The starting design is a 63-residue minibinder whose three helices lie against a largely helical patch of a metazoan tyrosine–tRNA ligase. All structures and binding outcomes described here are predictions from a model, not measurements.

Target sequence: MATSTDPPKSPTDPSSLTAEEKHHLITRNLQEVLGDDTLRKILPERNISIYWGTATTGKPHIAYFVCIAKISDFLKAGCAVTVLLADLHGYLDNLKAPWELLAHRVKYYEFIIKSMLESIGVPLEKLKFVRGTDYQLSREYTLDVYKMTSVVSQHDAKKAGAEVVKQVKFPLLSGLLYPGLQALDEEYLKVDAQFGGEDQRKIFTFAEKYLPRLRYKKRIHFMNP

Starting binder: SDYVEAFRRLLIRLYGDDISDDELEFRVSLLRGTPEEQKERVETVRKIVEMEEELNGISSSNN

Backbone model:
Amino acid sequence: MATSTDPPKSPTDPSSLTAEEKHHLITRNLQEVLGDDTLRKILPERNISIYWGTATTGKPHIAYFVCIAKISDFLKAGCAVTVLLADLHGYLDNLKAPWELLAHRVKYYEFIIKSMLESIGVPLEKLKFVRGTDYQLSREYTLDVYKMTSVVSQHDAKKAGAEVVKQVKFPLLSGLLYPGLQALDEEYLKVDAQFGGEDQRKIFTFAEKYLPRLRYKKRIHFMNP
Amino acid sequence: SDYVEAFRRLLIRLYGDDISDDELEFRVSLLRGTPEEQKERVETVRKIVEMEEELNGISSSNN
């Protein structure tokens, strides 16, 4: 049986890290990890892929710096990282953001996030940006949205979105779609994990419940404080 | 040239009191590249600011 990769590697080179060192870097400063046992099984064999989505609706303030710091940790650990510029989710969440505004926000957020990551000097070759509507309007994704709506109860959708979707006096159907689409994004971005804030916990457990109902594998979930 | 100052003024309009002076200057420092690239970034933010201000005005008047 071949031994593990023992040769020491430079501290700045992701290929120089042991599986345990990668695990520490990936999970440090997180509030919670759903699926840590799966993470520990994967890391000895390969690097993981992670996505972080922003609906481009909030002010990128202190929360963005904390998220940027974790994305840096993921990249240093050798993870592939996808930043989802979630224009469709922005449309579903904010009742008054027209498509033209969302298009301009996508350009601005991509520029700012990429520039922030460049400024801290981490390797960026495994970083990519994806605009949500580039794949979320495809035939395949759309059919899966309808399939998701055929298995998800109104109660579960409302509960899952309670801390994420804007709460208004007269909630619209678009808010009920939000958690199902976020679950499908884990499959369509082809990632092992999703990263987000603690406010995402209900959407993450929703995704763990409902992705298997569509015969997709559930993912690992990382939560910042 | 003057794109940096235009960008700063637009970020102040966009974020108001929600951006600290230190964070404002950090974001302004990210405006680099050719004059054409800087112009494009400034125009993108200008469109965001104008559209958000118009929506806020429309929302208020439609109460």

Binder helix 1 reaches the target's Lys59, Pro60 and Tyr108. Helix 2 lies against target Phe65, Ser115 and Met116, and helix 3 runs along the target from Phe111 to Pro98. Below, residues numbered up to 55 are the binder's, and higher numbers are the target's. Each step edits the parent, the best design so far.

## Step 1: R41M

Arg41, in helix 3, rests against target Phe111. Methionine here is predicted to be tolerated, with no clear gain, so the parent stays. Met41 reaches Tyr108 as well as Phe111, but contacts lost by Asp18, Glu23 and Thr44 may offset this.

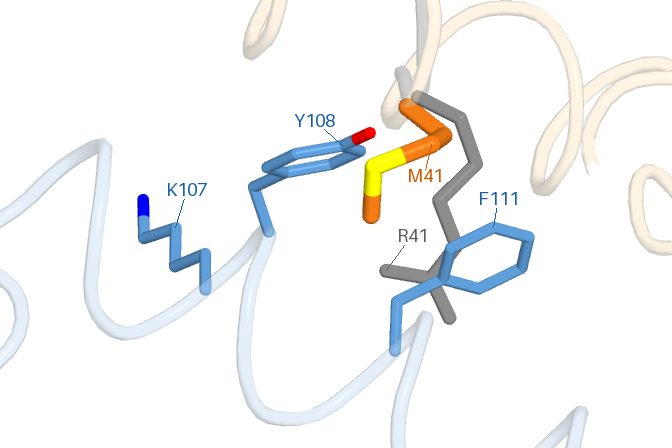
R41M near Lys107, Tyr108 and Phe111, with the old side chain gray, the new one orange and target residues blue. Dashes in these pictures mark polar contacts in a single prediction; a bond that most other predictions lack is treated as absent in the text.

## Step 2: T34H

Thr34, in the loop after helix 2, has no stable target contact. Predicted binding is essentially unchanged with histidine, and the edit is set aside. His34 meets Phe111 and Ser115 and hydrogen-bonds to Glu118, so added contacts alone do not guarantee a gain.

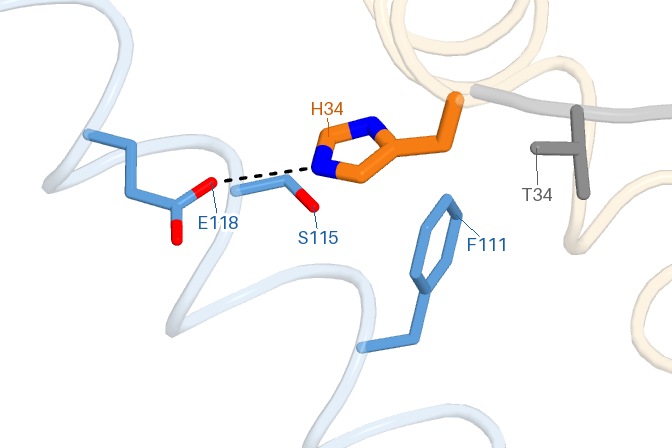
T34H near target Phe111, Ser115 and Glu118, with the old binder overlaid on the new pose.

## Step 3: L14F, L31R, E52Q

Leu14 (helix 1) touches target Tyr108, Leu31 (helix 2) grazes Phe111, and Glu52 (helix 3) contacts Leu101 and forms a salt bridge with Arg105. The combination is predicted to be very damaging and is dropped. Phe14 turns to Lys59, Leu11, Tyr15 and Thr44 also lose Tyr108, Arg31 finds no partner, and Gln52 reduces the salt bridge to a hydrogen bond. Any of these could contribute.

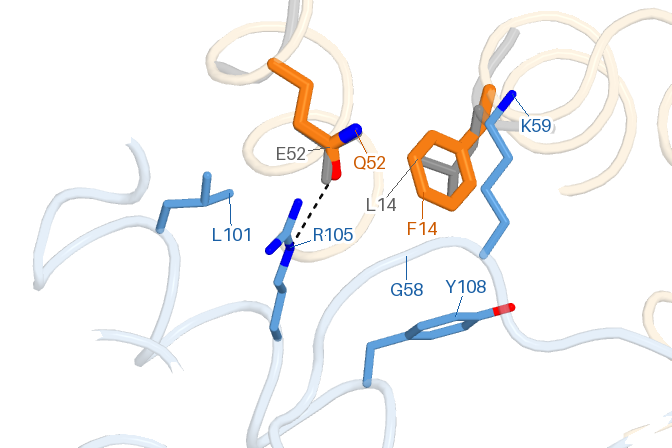
E52Q and L14F with target Lys59, Leu101, Arg105 and Tyr108.

## Step 4: S20T, R27I, T34H

Loop residues Ser20 and Thr34 make no lasting target contact. Arg27, in helix 2, touches Pro60 and Met116 and hydrogen-bonds to the Pro60 backbone. This design is predicted to bind more tightly and becomes the parent. Thr20 stays clear of the target, Ile27 brushes Tyr108 and Ile112, His34 repeats its earlier contacts, and Leu31 settles onto Phe111. Isoleucine may suit these nonpolar surroundings better than arginine, but the gain cannot be assigned to one edit.

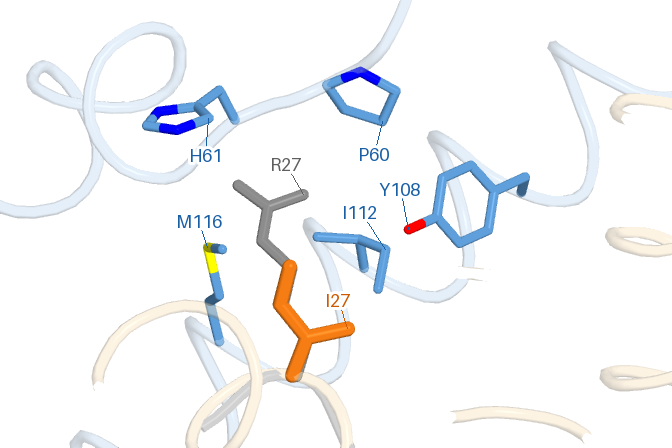
R27I among target Pro60, His61, Tyr108, Ile112 and Met116.

## Step 5: E52Y

Glu52 still lies against target Leu101 and pairs with Arg105. With tyrosine, the design is much less likely to bind, by the model, so glutamate stays. Tyr52 leaves both partners for Lys59. Losing the charge pair and accommodating a bulky ring are plausible costs.

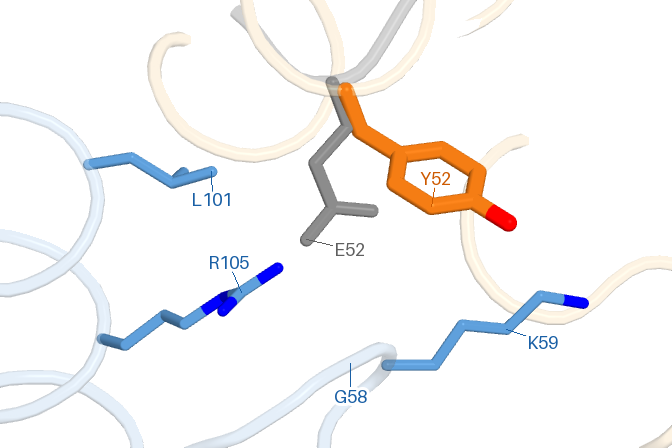
E52Y with target Lys59, Leu101 and Arg105.

## Step 6: R41M

Arg41 touches target Phe111 in this parent too. Here methionine is predicted to be advantageous, and it is carried forward. Met41 spans Tyr108 and Phe111, while Phe7 gains Tyr108 and Glu37 gains Phe111. A flexible nonpolar chain probably suits these rings, and the losses of step 1 do not recur. The value of an edit can depend on its background.

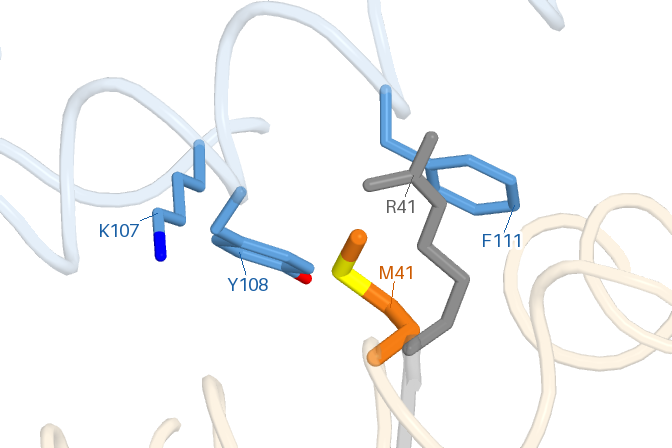
R41M beside target Lys107, Tyr108 and Phe111.

## Step 7: E52D

This edit shortens Glu52, the partner of target Leu101 and Arg105. It is predicted to be neutral, and the parent is retained. Asp52 gives up Leu101 but keeps the salt bridge, suggesting that charge matters more than length here.

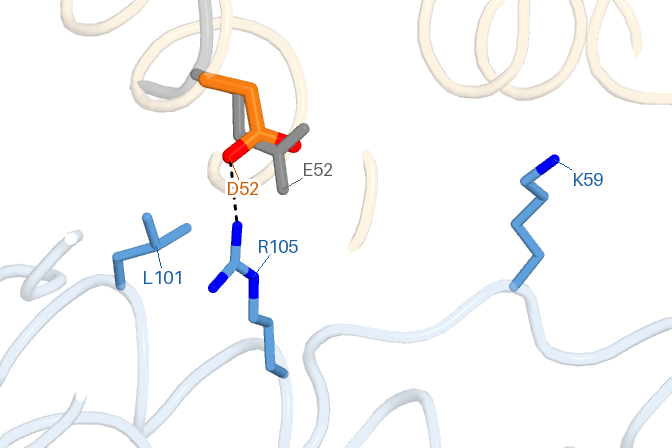
E52D with target Lys59, Leu101 and Arg105.

## Step 8: Y15W, L31E, E40Q

Tyr15, in helix 1, lies on target Lys59 and Pro60 and hydrogen-bonds to Tyr108 and the Pro60 backbone. Leu31 contacts Phe111, and Glu40 (helix 3) skims Lys107. The variant is predicted to bind far more weakly and is discarded. Trp15 keeps the packing without the hydrogen bonds, Glu31 hardly reaches Phe111, and Gln40 is disengaged. Both the missing hydroxyl and a charge beside Phe111 are plausible causes.

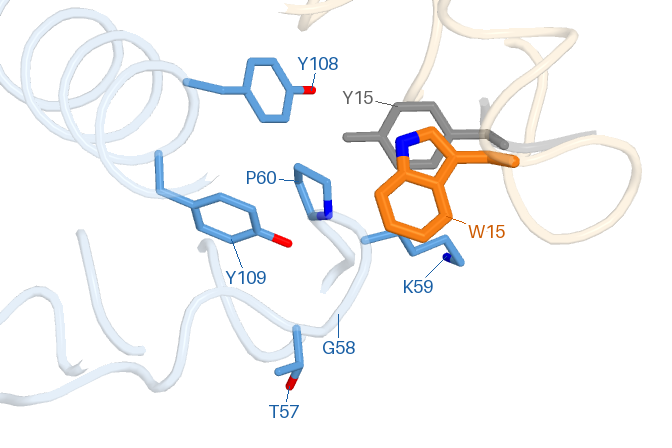
Y15W near target Lys59, Pro60, Tyr108 and Tyr109.

## Step 9: T20S, V28L, H34T

Thr20 and Val28 (helix 2) do not engage the target, whereas His34 meets Phe111, Ser115 and Glu118. Together the edits are predicted to be damaging, and none is kept. The new residues all lack stable target contacts, and Asp18 loses its salt bridge to Lys59. Removing histidine may be responsible, though it is not tested alone.

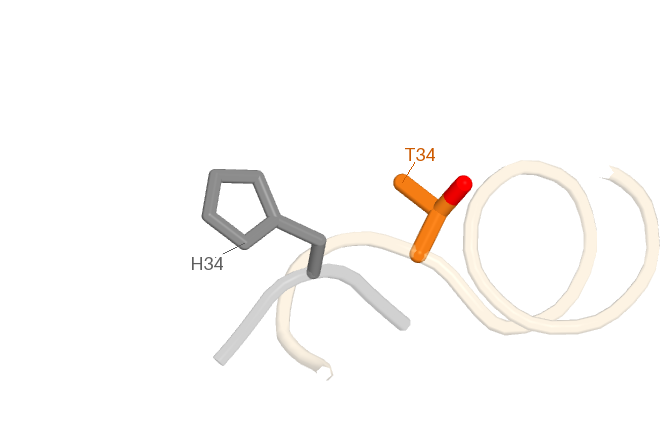
H34T, with the old binder overlaid on the new pose and no target residue close enough to draw.

## Step 10: F7Y, Y15K, E52A

Phe7, in helix 1, touches target Tyr108, Tyr15 links Pro60 to Tyr108, and Glu52 pairs with Arg105. By the model, this design is less likely to bind, so the parent stands. Tyr7 adds a hydrogen bond to Tyr108, but Lys15 touches only His61 and Ala52 loses contact. The losses probably outweigh the new bond.

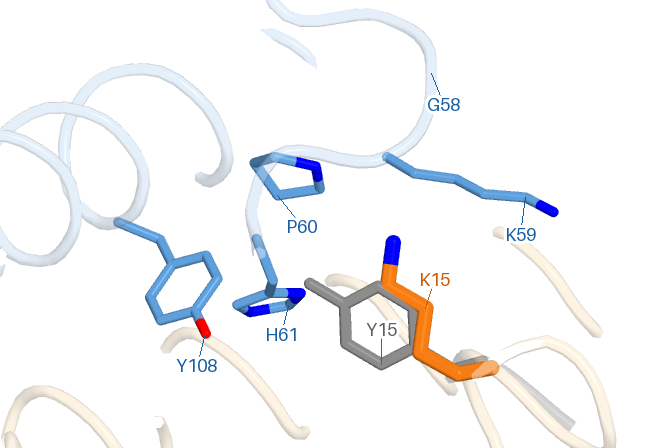
Y15K near target Lys59, Pro60, His61 and Tyr108.

## Step 11: E23Q, E37T, E52Q

Glu23 (helix 2) hydrogen-bonds to the target's Ile62 backbone, Glu37 (helix 3) leans on Phe111, and Glu52 holds Leu101 and Arg105. Weaker binding is predicted, and the glutamates remain. Gln23 merely touches Ile62, Thr37 grazes Phe111, and Gln52 makes only a hydrogen bond to Arg105. This fits a preference for an acid at position 52 without isolating it.

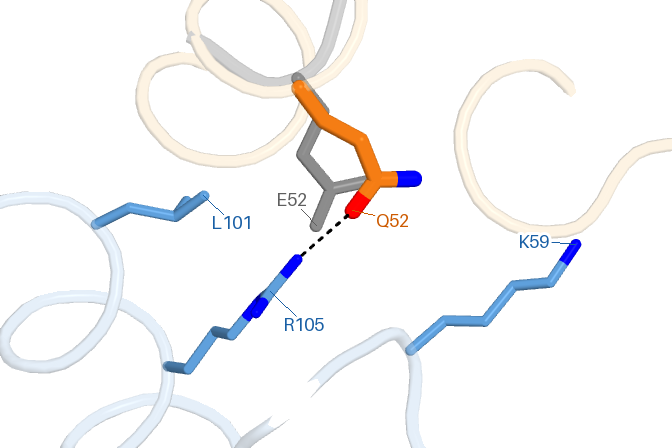
E52Q with target Lys59, Leu101 and Arg105.

## Step 12: I27V

Ile27 makes only glancing contact with target Pro60, Tyr108 and Ile112. Valine is predicted to be tolerated but no better, so isoleucine stays. Val27 sits just as lightly against His61, Tyr108 and Ile112, which may explain why one carbon matters little.

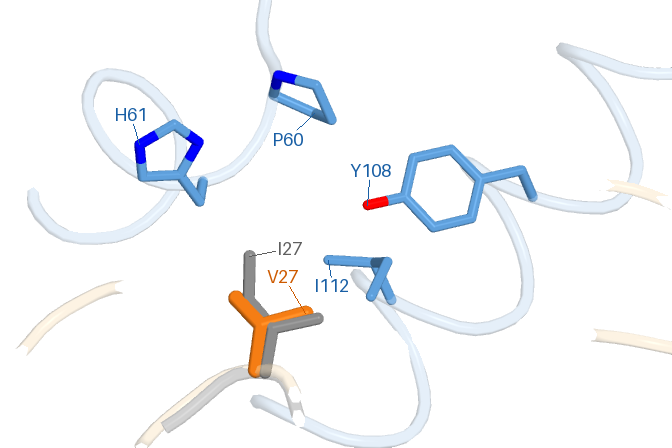
I27V among target Pro60, His61, Tyr108 and Ile112.

## Step 13: T20S, H34T, M41N

Thr20 has no target partner, His34 contacts Phe111, Ser115 and Glu118, and Met41 spans Tyr108 and Phe111. The set is predicted to be damaging and is not adopted. Ser20 and Thr34 make no stable contact, Asn41 retains only Phe111, Phe7 shifts from Tyr108 to Phe111, and Leu31 loses Phe111. Poorer coverage of the two rings is a likely shared cause.

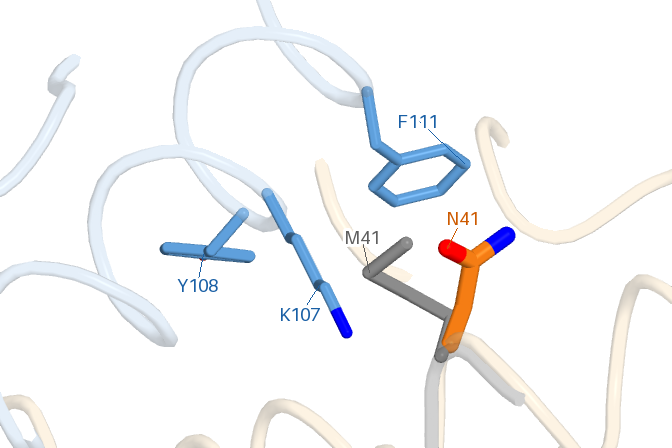
M41N beside target Lys107, Tyr108 and Phe111.

## Step 14: H34L, E37M, E40W

His34 and Glu37 both touch target Phe111, with His34 also reaching Ser115 and Glu118, while Glu40 skims Lys107. Predicted binding is much weaker, and the edits are dropped. Leu34 keeps only Phe111, Met37 scarcely reaches it, and Trp40 lies on Lys107. Losing the Glu118 hydrogen bond and the acid near Lys107 may cost more than nonpolar bulk returns.

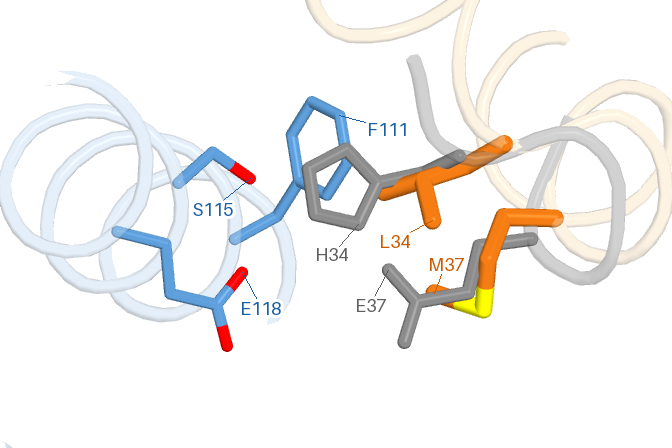
H34L and E37M with target Phe111, Ser115 and Glu118.

## Step 15: L31F

Leu31 rests on target Phe111. Phenylalanine is predicted to make little difference, and the parent is unchanged. Phe31 touches the same ring and gains no other partner, so leucine seems large enough.

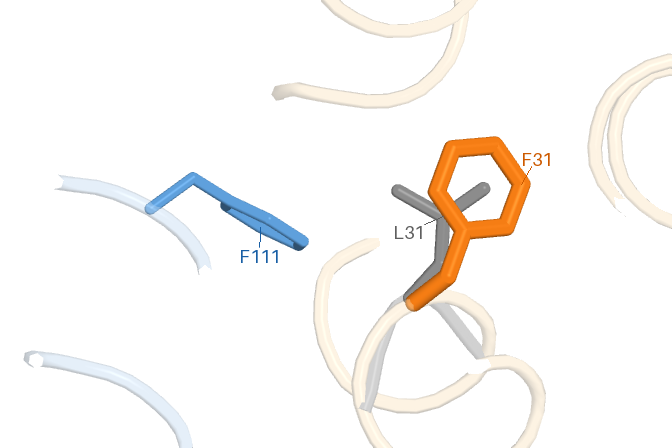
L31F against target Phe111.

The best design overall carries S20T, R27I, T34H and R41M. It is predicted to bind much more tightly than the starting design, with a confidently modelled interface.

Final binder: SDYVEAFRRLLIRLYGDDITDDELEFIVSLLRGHPEEQKEMVETVRKIVEMEEELNGISSSNN

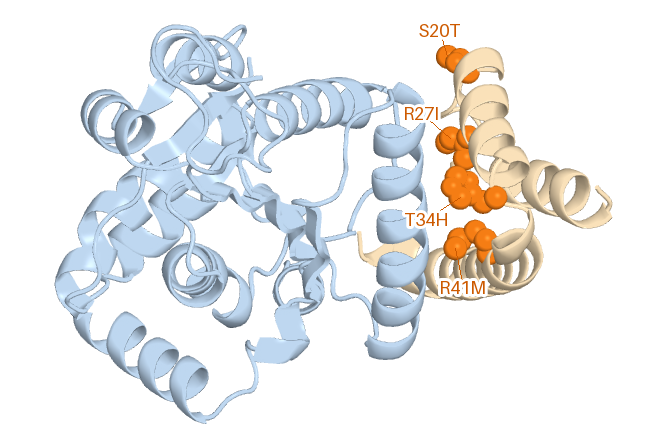
The final complex, with the target pale blue, the binder pale orange and side chains that differ from the start as orange spheres.

Against this target, the predictions favor nonpolar coverage of Tyr108 and Phe111. Binder Phe7, Leu11, Leu14 and Val45 surround the first ring, Leu30 and Leu31 meet the second, and Met41 spans both. Binder Phe26, Ile48, Met51 and Leu55 extend the packing, although their importance is untested. Modest changes in nonpolar size are tolerated at positions 27 and 31.

Around this core, the predictions favor specific polar partners. The clearest is an acid at binder position 52 facing target Arg105. Combined edits also support a tyrosine at 15, bonding to Tyr108 and the Pro60 backbone, and a histidine at 34, reaching Glu118. The predictions argue against a bulky neutral ring at 52 and, less directly, against a charge at 31 or an all-hydrophobic set at 34, 37 and 40.